The target is UPF0435 protein AUC31_05210, from Bacillales.

Target sequence: MDLSKQSPENVDFMIEEIKTKLRMVNVDAMKAEHFNTSEYEDLREIYEMVKNRDNFSPNEMQAIASELGSLRK

Starting antibody Fv, numbered sequentially along each chain: VH: QVQLVQSGAEVKKPGSSVKVSCKASGGSFLSKIISWVRQAPGQGLEWMGWIRPDYGTTNYAQKFQGRVIITADESSNTAYMELNSLKSEDTAVYYCAKRENPFVSFSIIQLIRGFKIWGQGTMVTVSS VL: DIVLTQTPLSLPVSLGDQASISCRSSQSEDEEKSLNRWHWYLQKPGQSPKLLIYKASNRASGVPDRFSGSGSGTDFTLKISRVEAEDLGVYFCSQSLEGGRYTFGAGTKLELK

Here is the predicted structure of the unmutated complex.
């Protein structure tokens, strides 16, 4: 996936990958349409950090969810 | 740990251009945003713009749109800020700066939006 | 455009004093977003700025616990519980904005009486 272009498709991709890694149960609350497009680079930095790890503690999952919440509309 | 080293001081005439370099060492900066911030003598800090060096994507402060060009050279780990049509009010110290990579601290993962890493600054003096 | 107003612009102290610096934003944002976007920097004479506080209240790595940040809405405060000589310099508040943009306050000079 070429993430150099900001697009709704790339936002959807990154969010779904993060949801998968965090095993998030509330999929509708974390849809790409809820994210502010002006926060694309912040979302991408979170995605890259999450992509490079296999395991997260409950505290780490909560911290990542909080950071994602700060990027929503 | 990444360090940012900038080019030396410059004296310029009004109407000319200046190009300041910012070389990263001690790690990769290619996938991270590099920002430029200036400080006129005795004044506060003013954000000018950023570049994503790996993609060449830029975002400029409206005040500098049309006069500033921020670029990067991946092979040398160097970012550049060029300011055109210089005026006396452009006399300032110019800094490059970057955010810390997202990190884990005490089992907490954080994105820090503040600038943790700063170049030493480049004094640009514009006088006739 | 968002303007940050710092008060005071100059803060004379004796070593060991408590110091308090205020920063006010001209525009209100959602409170959670606002807290994540506030930073404080210290610039000592002849040096580059140094990040002190991020997300309104978190100390950056290596920053002593005598520094604390707080605030809500548009009003944010930096406190130093016991000023030391190494704390002298100019303090800037900063807000990260939409699109990865930034704005800074005019600065508060912390100096000896």
């Amino acid at each position: 996936m070429d993430l150099s272009k900001q697009s709704p498709e790339n936002v959807d991709f990154m969010i779904e990958e993060i949801k998968t890694k965090l095993r998030m149960v509330n999929v509708d609350a974390m849809k790409a349409e809820h994210f502010n497009t002006s926060e694309y680079e912040d979302l991408r930095e979170i995605y890259e950090m999450v992509k490079n790890r296999d395991n997260f503690s409950p505290n780490e999952m909560q911290a990542i969810a909080s950071e994602l919440g700060s990027l929503r509309k | 740990q990444v360090q940012l080293v900038q080019s030396g001081a410059e004296v310029k005439k009004p109407g000319s251009s200046v190009k300041v370099s910012c070389k990263a060492s001690g790690g990769s900066f290619l996938s991270k945003i590099i920002s430029w911030v200036r400080q006129a003598p005795g004044q506060g800090l003013e954000w000018m713009g950023w570049i994503r060096p790996d993609y060449g994507t830029t975002n400029y402060a409206q005040k500098f749109q049309g006069r500033v060009i921020i670029t990067a050279d991946e092979s040398s780990n160097t970012a550049y800020m060029e300011l055109n049509s210089l005026k006396s009010e452009d006399t300032a110290v110019y800094y490059c700066a970057k955010r810390e990579n997202p990190f884990v601290s005490f089992s907490i993962i954080q994105l820090i939006r503040g600038f943790k890493i700063w170049g030493q600054g480049t004094m640009v003096t514009v006088s006739s | 455009d968002i303007v940050l107003t710092q008060t005071p612009l100059s803060l004379p102290v004796s070593l060991g004093d408590q110091a308090s610096i205020s920063c006010r934003s001209s525009q209100s944002e959602d409170e959670e977003k606002s807290l994540n976007r506030w930073h404080w920097y210290l610039q000592k004479p002849g040096q580059s700025p140094k990040l002190l506080i991020y997300k309104a209240s978190n100390r950056a790595s290596g920053v002593p616990d005598r520094f604390s940040g707080s605030g809500s809405g548009t009003d944010f405060t930096l406190k130093i519980s016991r000023v030391e000589a190494e704390d002298l310099g100019v303090y800037f508040c900063s807000q990260s904005l939409e699109g990865g943009r930034y704005t800074f306050g005019a600065g508060t000079k912390l100096e000896l009486k």

All structures and binding effects here are computed estimates that only experiments could confirm.

Problem. Heavy Tyr55 (CDR-H2) contacts target Leu3, Ser4 and Arg44; heavy Leu111 (CDR-H3) contacts target Asp42, Ile46 and Glu67. Does a design with Y55D and L111F retain, exceed or fall short of the starting binding?

Solution. It is predicted to exceed it, becoming the baseline. Asp55 forms a salt bridge with target Arg44, and the larger Phe111 also reaches target Glu45. Charge pairing and fuller packing may both help.

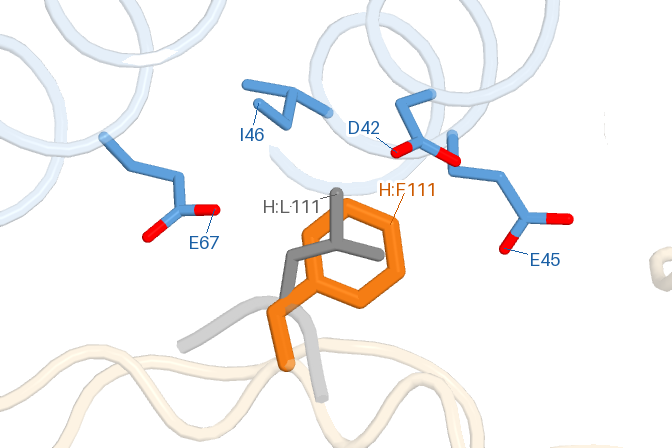
Heavy L111F beside target Asp42, Glu45, Ile46 and Glu67, with the old side chain gray, the new orange and the target blue. The close-ups each come from a single predicted structure, whose polar contacts are dashed; the discussion ignores those that don't recur across predictions.

Problem. Heavy Ser105 (CDR-H3) grazes target Glu60, heavy Phe111 packs around target Ile46, and light Gly99 (CDR-L3) hydrogen-bonds backbone to backbone with target Ser38. What consequence do heavy S105L, heavy F111I and light G99E have?

Solution. Predicted binding weakens, with no reliable pose. Isoleucine may pack less fully than the ring.

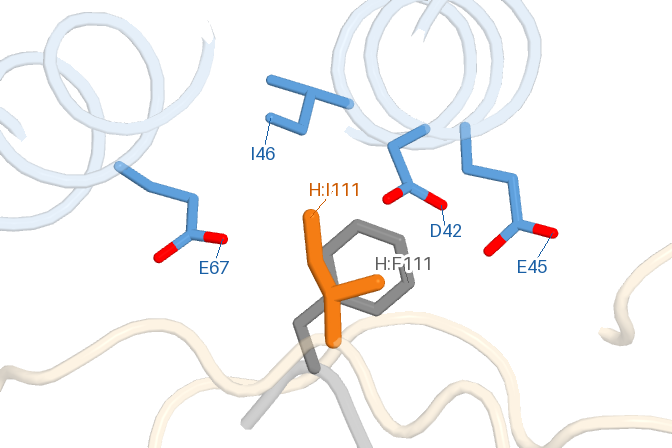
Heavy F111I near target Asp42, Glu45, Ile46 and Glu67.

Problem. Heavy Arg99 (CDR-H3) pairs with target Asp42 and Glu45, light Arg37 (CDR-L1) with target Glu39. Would you expect heavy R99P, light R37H and light G99H to destabilise the complex?

Solution. Yes, severely, by prediction, and no dependable pose emerges. Losing positive charges against an acidic surface is a plausible cause.

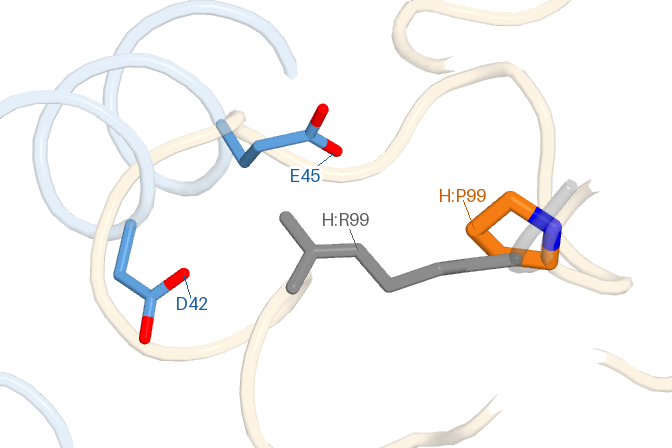
Heavy R99P, laid onto the baseline pose, with target Asp42 and Glu45.

Problem. Heavy Arg52 and Thr57 (CDR-H2) touch target Arg44 and the Ser4 backbone respectively; heavy Ile109 (CDR-H3) touches target Glu67. Suppose R52Q, T57Q and I109N are introduced. What happens?

Solution. Predicted binding weakens greatly. The pose is too uncertain for contacts to explain why.

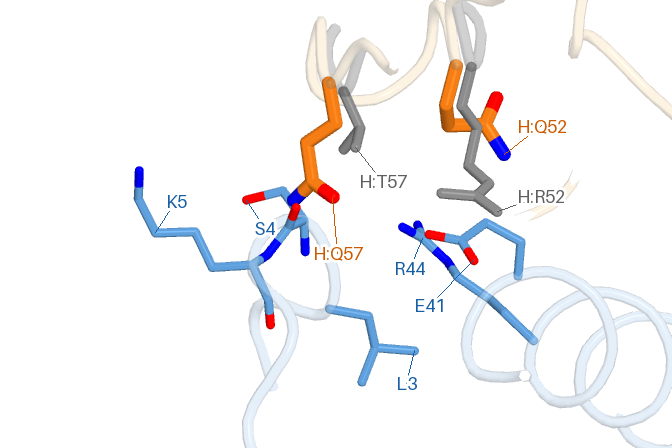
Heavy R52Q and T57Q, laid onto the baseline pose, near target Ser4, Glu41 and Arg44.

Problem. Light Glu98 (CDR-L3) hydrogen-bonds to target Ser38, near Glu39. Is a design with light E98Q, light R37H and heavy F111K a weaker or stronger partner?

Solution. Weaker, the prediction suggests, with no trustworthy pose. Lysine may suit target Ile46 poorly, and mostly neutral histidine is a poor substitute in a salt bridge.

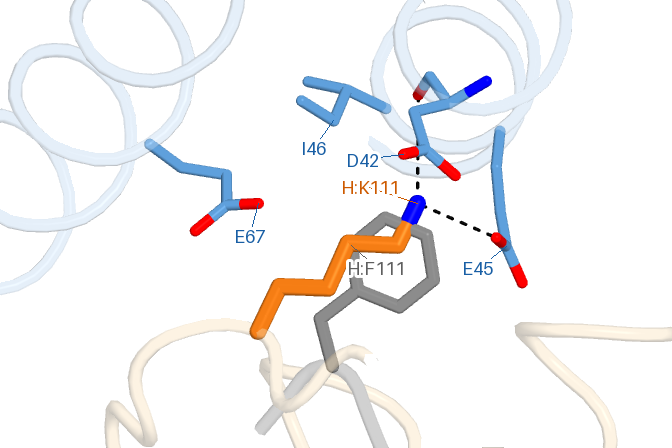
Heavy F111K near target Asp42, Glu45, Ile46 and Glu67.

Problem. Heavy Pro102 (CDR-H3) rests against target Glu45 and Met49. Do heavy P102T, heavy F111L and light G99Y push affinity up or down?

Solution. Neither, by prediction, so the baseline stays. Thr102 makes no lasting contact and Leu111 still touches target Ile46. Tyr99 keeps the backbone bond and packs against target Ser38, so gains may offset losses.

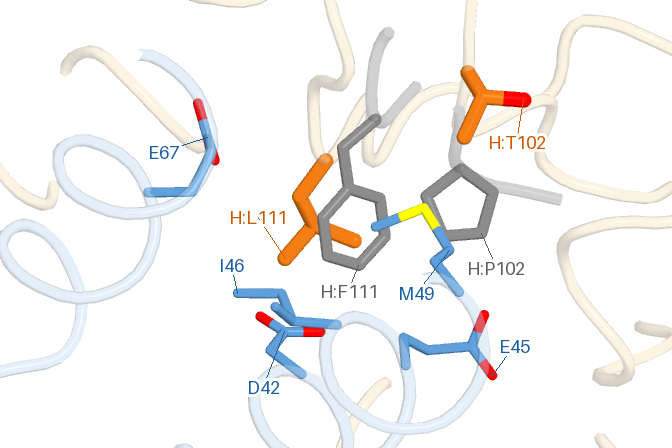
Heavy F111L and P102T with target Asp42, Glu45, Ile46, Met49 and Glu67.

Problem. In CDR-H3, heavy Ile108 grazes target Ala63, and heavy Arg113 bridges target Asp42 and Glu67. Does a design with heavy I108D, heavy R113V and light R37K match, exceed or trail the baseline?

Solution. It trails in predicted binding, without a credible pose. Removing a positive charge and adding a negative one probably suits this acidic face badly.

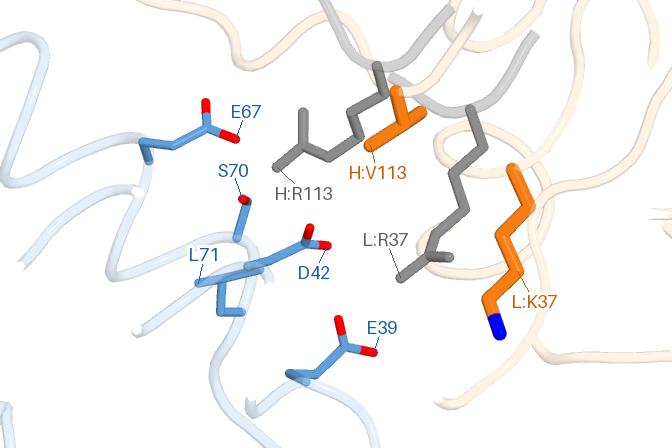
Heavy R113V and light R37K with target Glu39, Asp42 and Glu67.

Problem. Heavy Leu30 (CDR-H1) and light Gly100 (CDR-L3) make no lasting target contact; heavy Pro102 touches target Glu45 and Met49. What follows from heavy L30Y, heavy P102D and light G100Q?

Solution. Predicted binding strengthens, and all three mutations enter the baseline. Tyr30 packs against target Glu48 and Met49, while Gln100 touches target Glu41 and hydrogen-bonds to Asp42 and Glu45. Asp102 only brushes target Met49, but heavy Phe111 now reaches it and Ile64. Putting idle positions to work probably helps.

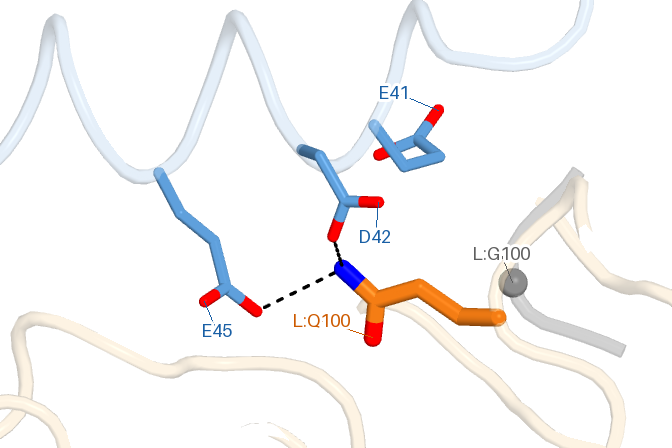
Light G100Q with target Glu41, Asp42 and Glu45.

Problem. Heavy Arg52 now pairs with target Glu48, and heavy Phe103 (CDR-H3) lies against target Met49, Arg53 and Phe56. Would R52L and F103L destabilise the complex?

Solution. Yes, the predicted loss is large. Leu52 touches target Arg44 but cannot form a salt bridge, and Leu103 loses steady contact. Either could be responsible.

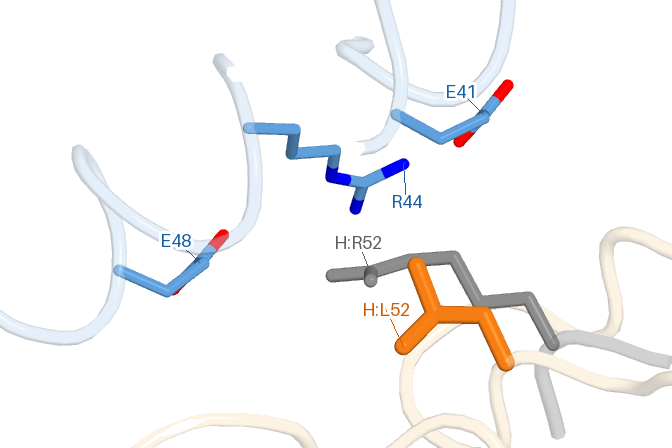
Heavy R52L with target Glu41, Arg44 and Glu48.

Problem. Heavy Phe106 (CDR-H3) skims target Glu60, and light Lys55 (CDR-L2) pairs with target Glu67. What happens with heavy F106Y, light K55R and light G99Q?

Solution. Little change is predicted, and the baseline stands. Arg55 preserves the salt bridge, Tyr106 has no stable contact, and Gln99 trades the backbone bond for glancing contacts around target Ser38. These exchanges seem minor.

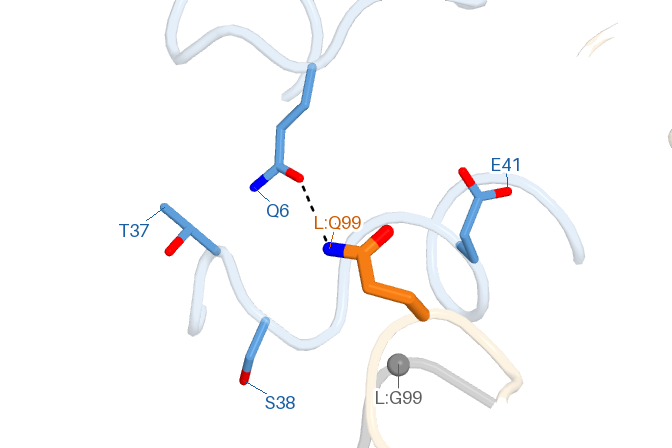
Light G99Q with target Gln6, Thr37, Ser38 and Glu41.

Problem. In CDR-H3, heavy Asp102 brushes target Met49, heavy Ser107 skims target Ser57, Asn59 and Glu60, and heavy Phe111 covers target Met49, Ile64 and Glu67. Do D102L, S107G and F111L make a weaker or stronger partner?

Solution. Weaker, by prediction. Leu102 packs against target Met49 and Gly107 stays peripheral, but Leu111 touches only target Asp42. Heavy Arg113 also loses target Glu67 and Ser70. Leucine may fill this site less well.

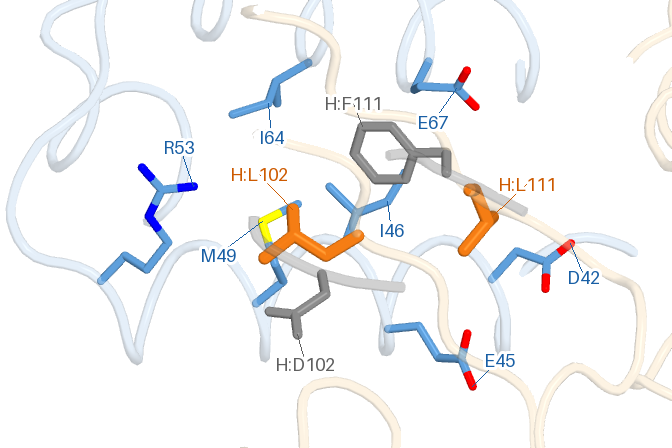
Heavy F111L and D102L with target Asp42, Met49, Ile64 and Glu67.

Problem. Heavy Tyr30 contacts target Glu48 and Met49, and light Glu98 bonds to target Ser38. Do heavy Y30M, heavy F111K and light E98D move affinity up or down?

Solution. Predicted affinity goes far down. Met30 disengages, Lys111 retains only target Glu67, and Asp98 touches target Ser38 without the hydrogen bond. Losing both rings from target Met49 likely matters.

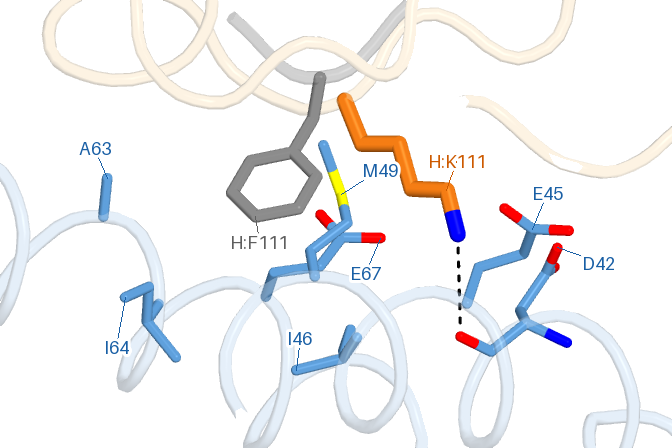
Heavy F111K near target Met49, Ile64 and Glu67.

Problem. Light Arg37 still pairs with target Glu39, and light Gly99 bonds to target Ser38. How does a design with heavy F111L, light R37F and light G99S compare with the baseline?

Solution. It falls far short in predicted binding, and the pose moves. Ser99 keeps the backbone bond, but Phe37 loses contact and Leu111 leaves target Met49 and Ile64 for Ile46. The lost charge and packing probably compound.

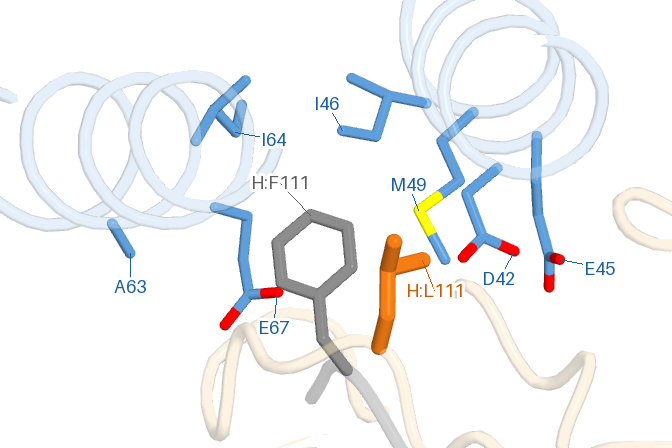
Heavy F111L near target Ile46, Met49, Ile64 and Glu67.

Problem. Heavy Ile109 touches target Glu60 and Ile64, while light Glu32 (CDR-L1) has no lasting contact. What consequence do heavy I109P, light E32R and light G99N have?

Solution. Predicted binding strengthens, making this the baseline. Pro109 packs against target Asn59, Glu60 and Ala63, and Arg32 bonds to the target Arg72 backbone. Asn99 keeps the bond to target Ser38, adds one to Gln6 and touches Glu41. The added hydrogen bonds may help, though no mutation is isolated.

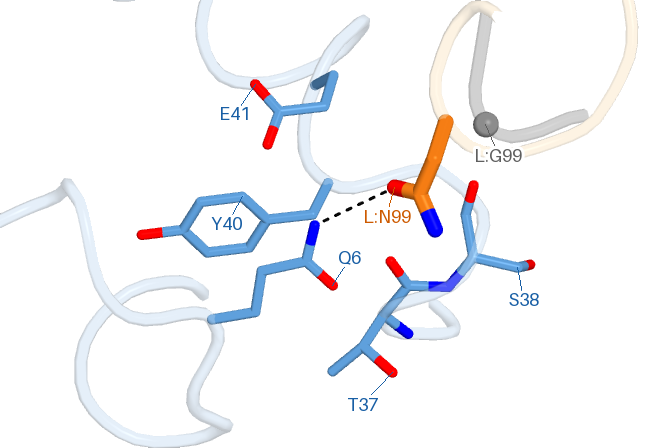
Light G99N with target Gln6, Ser38 and Glu41.

Problem. Heavy Phe111 now contacts target Ile46, Met49, Ala63, Ile64 and Glu67; light Glu98 rests on target Ser38. Would heavy F111Y, light R37F and light E98Y destabilise the complex?

Solution. Yes, by prediction. Tyr111 hydrogen-bonds to target Glu45 but abandons Met49, Ala63 and Ile64, perhaps drawn away by its hydroxyl. Tyr98 adds packing against target Glu39, but Phe37 forfeits the salt bridge there.

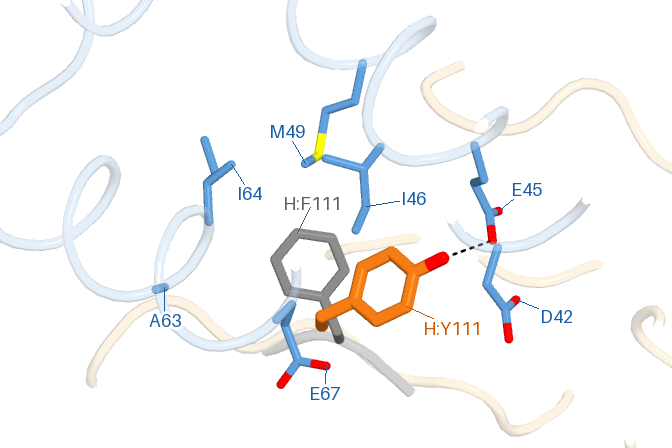
Heavy F111Y near target Glu45, Ile46, Met49 and Ile64.

Problem. Heavy Tyr30 touches target Met49, heavy Thr57 grazes target Ser4, and heavy Arg99 bridges target Asp42 and Glu45. Suppose Y30F, T57L and R99F are introduced. What happens?

Solution. Predicted binding weakens sharply, with no reliable pose. Like proline, phenylalanine cannot replace the charge of Arg99, a likely cause.

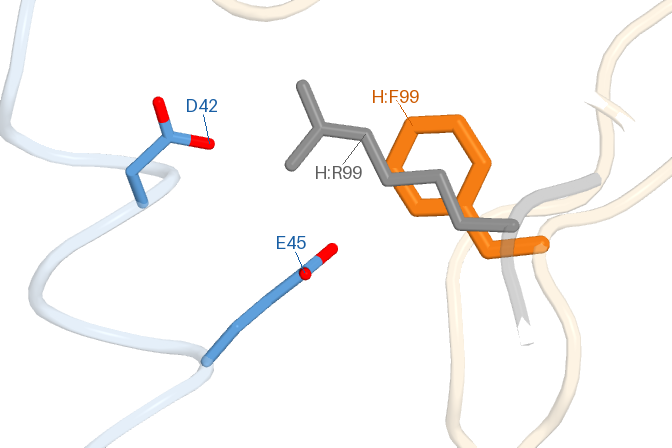
Heavy R99F with target Asp42 and Glu45.

Problem. Heavy Arg52 now pairs with target Glu41 and lies against Arg44. Do heavy R52Y and F111Y make a weaker or stronger partner?

Solution. Much weaker, the prediction indicates. Tyr52 packs against target Arg44 and Glu48 without a salt bridge. Tyr111 again bonds to target Glu45 and leaves the hydrophobic patch. Both probably cost binding.

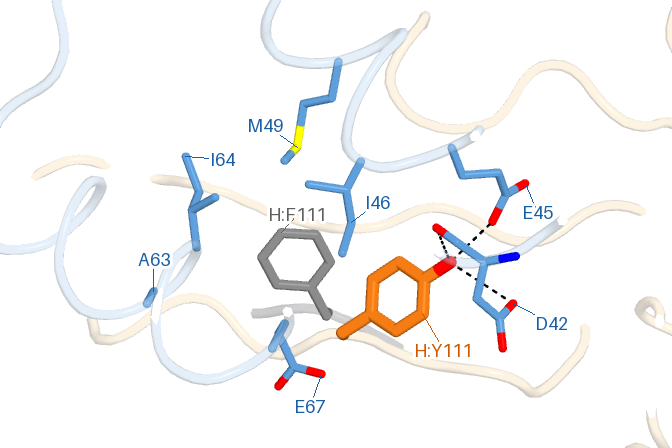
Heavy F111Y near target Glu45, Ile46, Met49, Ile64 and Glu67.

The best design carries heavy L30Y, Y55D, P102D, I109P and L111F, with light E32R, G99N and G100Q. Its predicted binding far exceeds the start, and its modelled interface is moderately confident.

Final sequence: VH: QVQLVQSGAEVKKPGSSVKVSCKASGGSFYSKIISWVRQAPGQGLEWMGWIRPDDGTTNYAQKFQGRVIITADESSNTAYMELNSLKSEDTAVYYCAKRENDFVSFSIPQFIRGFKIWGQGTMVTVSS VL: DIVLTQTPLSLPVSLGDQASISCRSSQSEDERKSLNRWHWYLQKPGQSPKLLIYKASNRASGVPDRFSGSGSGTDFTLKISRVEAEDLGVYFCSQSLENQRYTFGAGTKLELK

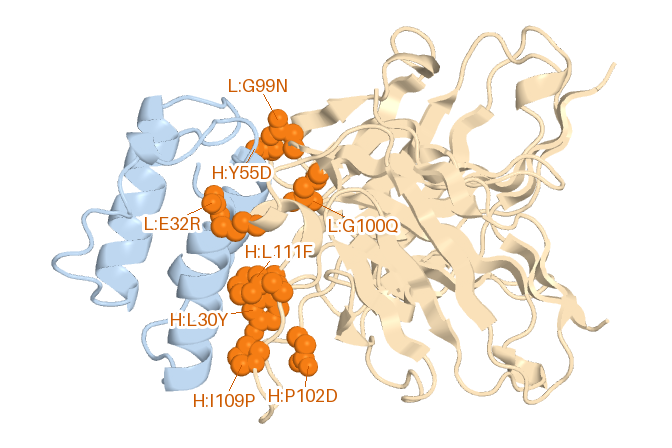
The final complex, with the target pale blue, the binder pale orange and mutated side chains as orange spheres.

The predictions favor positive charge against the target's acidic residues: heavy Arg99 for Asp42 and Glu45, heavy Arg113 for Asp42 and Glu67, heavy Arg52 near Glu41, and light Arg37 for Glu39. Target Arg44 instead takes an acid, heavy Asp55.

They also favor aromatic packing on the hydrophobic patch of target Ile46, Met49 and Ile64, supplied by heavy Phe111, Phe103 and Tyr30. Amides at light 99 and 100 suit the polar surface around target Gln6, Ser38, Asp42 and Glu45, while light Arg32 reaches the target Arg72 backbone.

They argue against replacing those four acid-facing arginines or putting lysine, tyrosine or isoleucine at heavy 111, where leucine at best breaks even. Because mutations always come in groups, each preference remains an inference.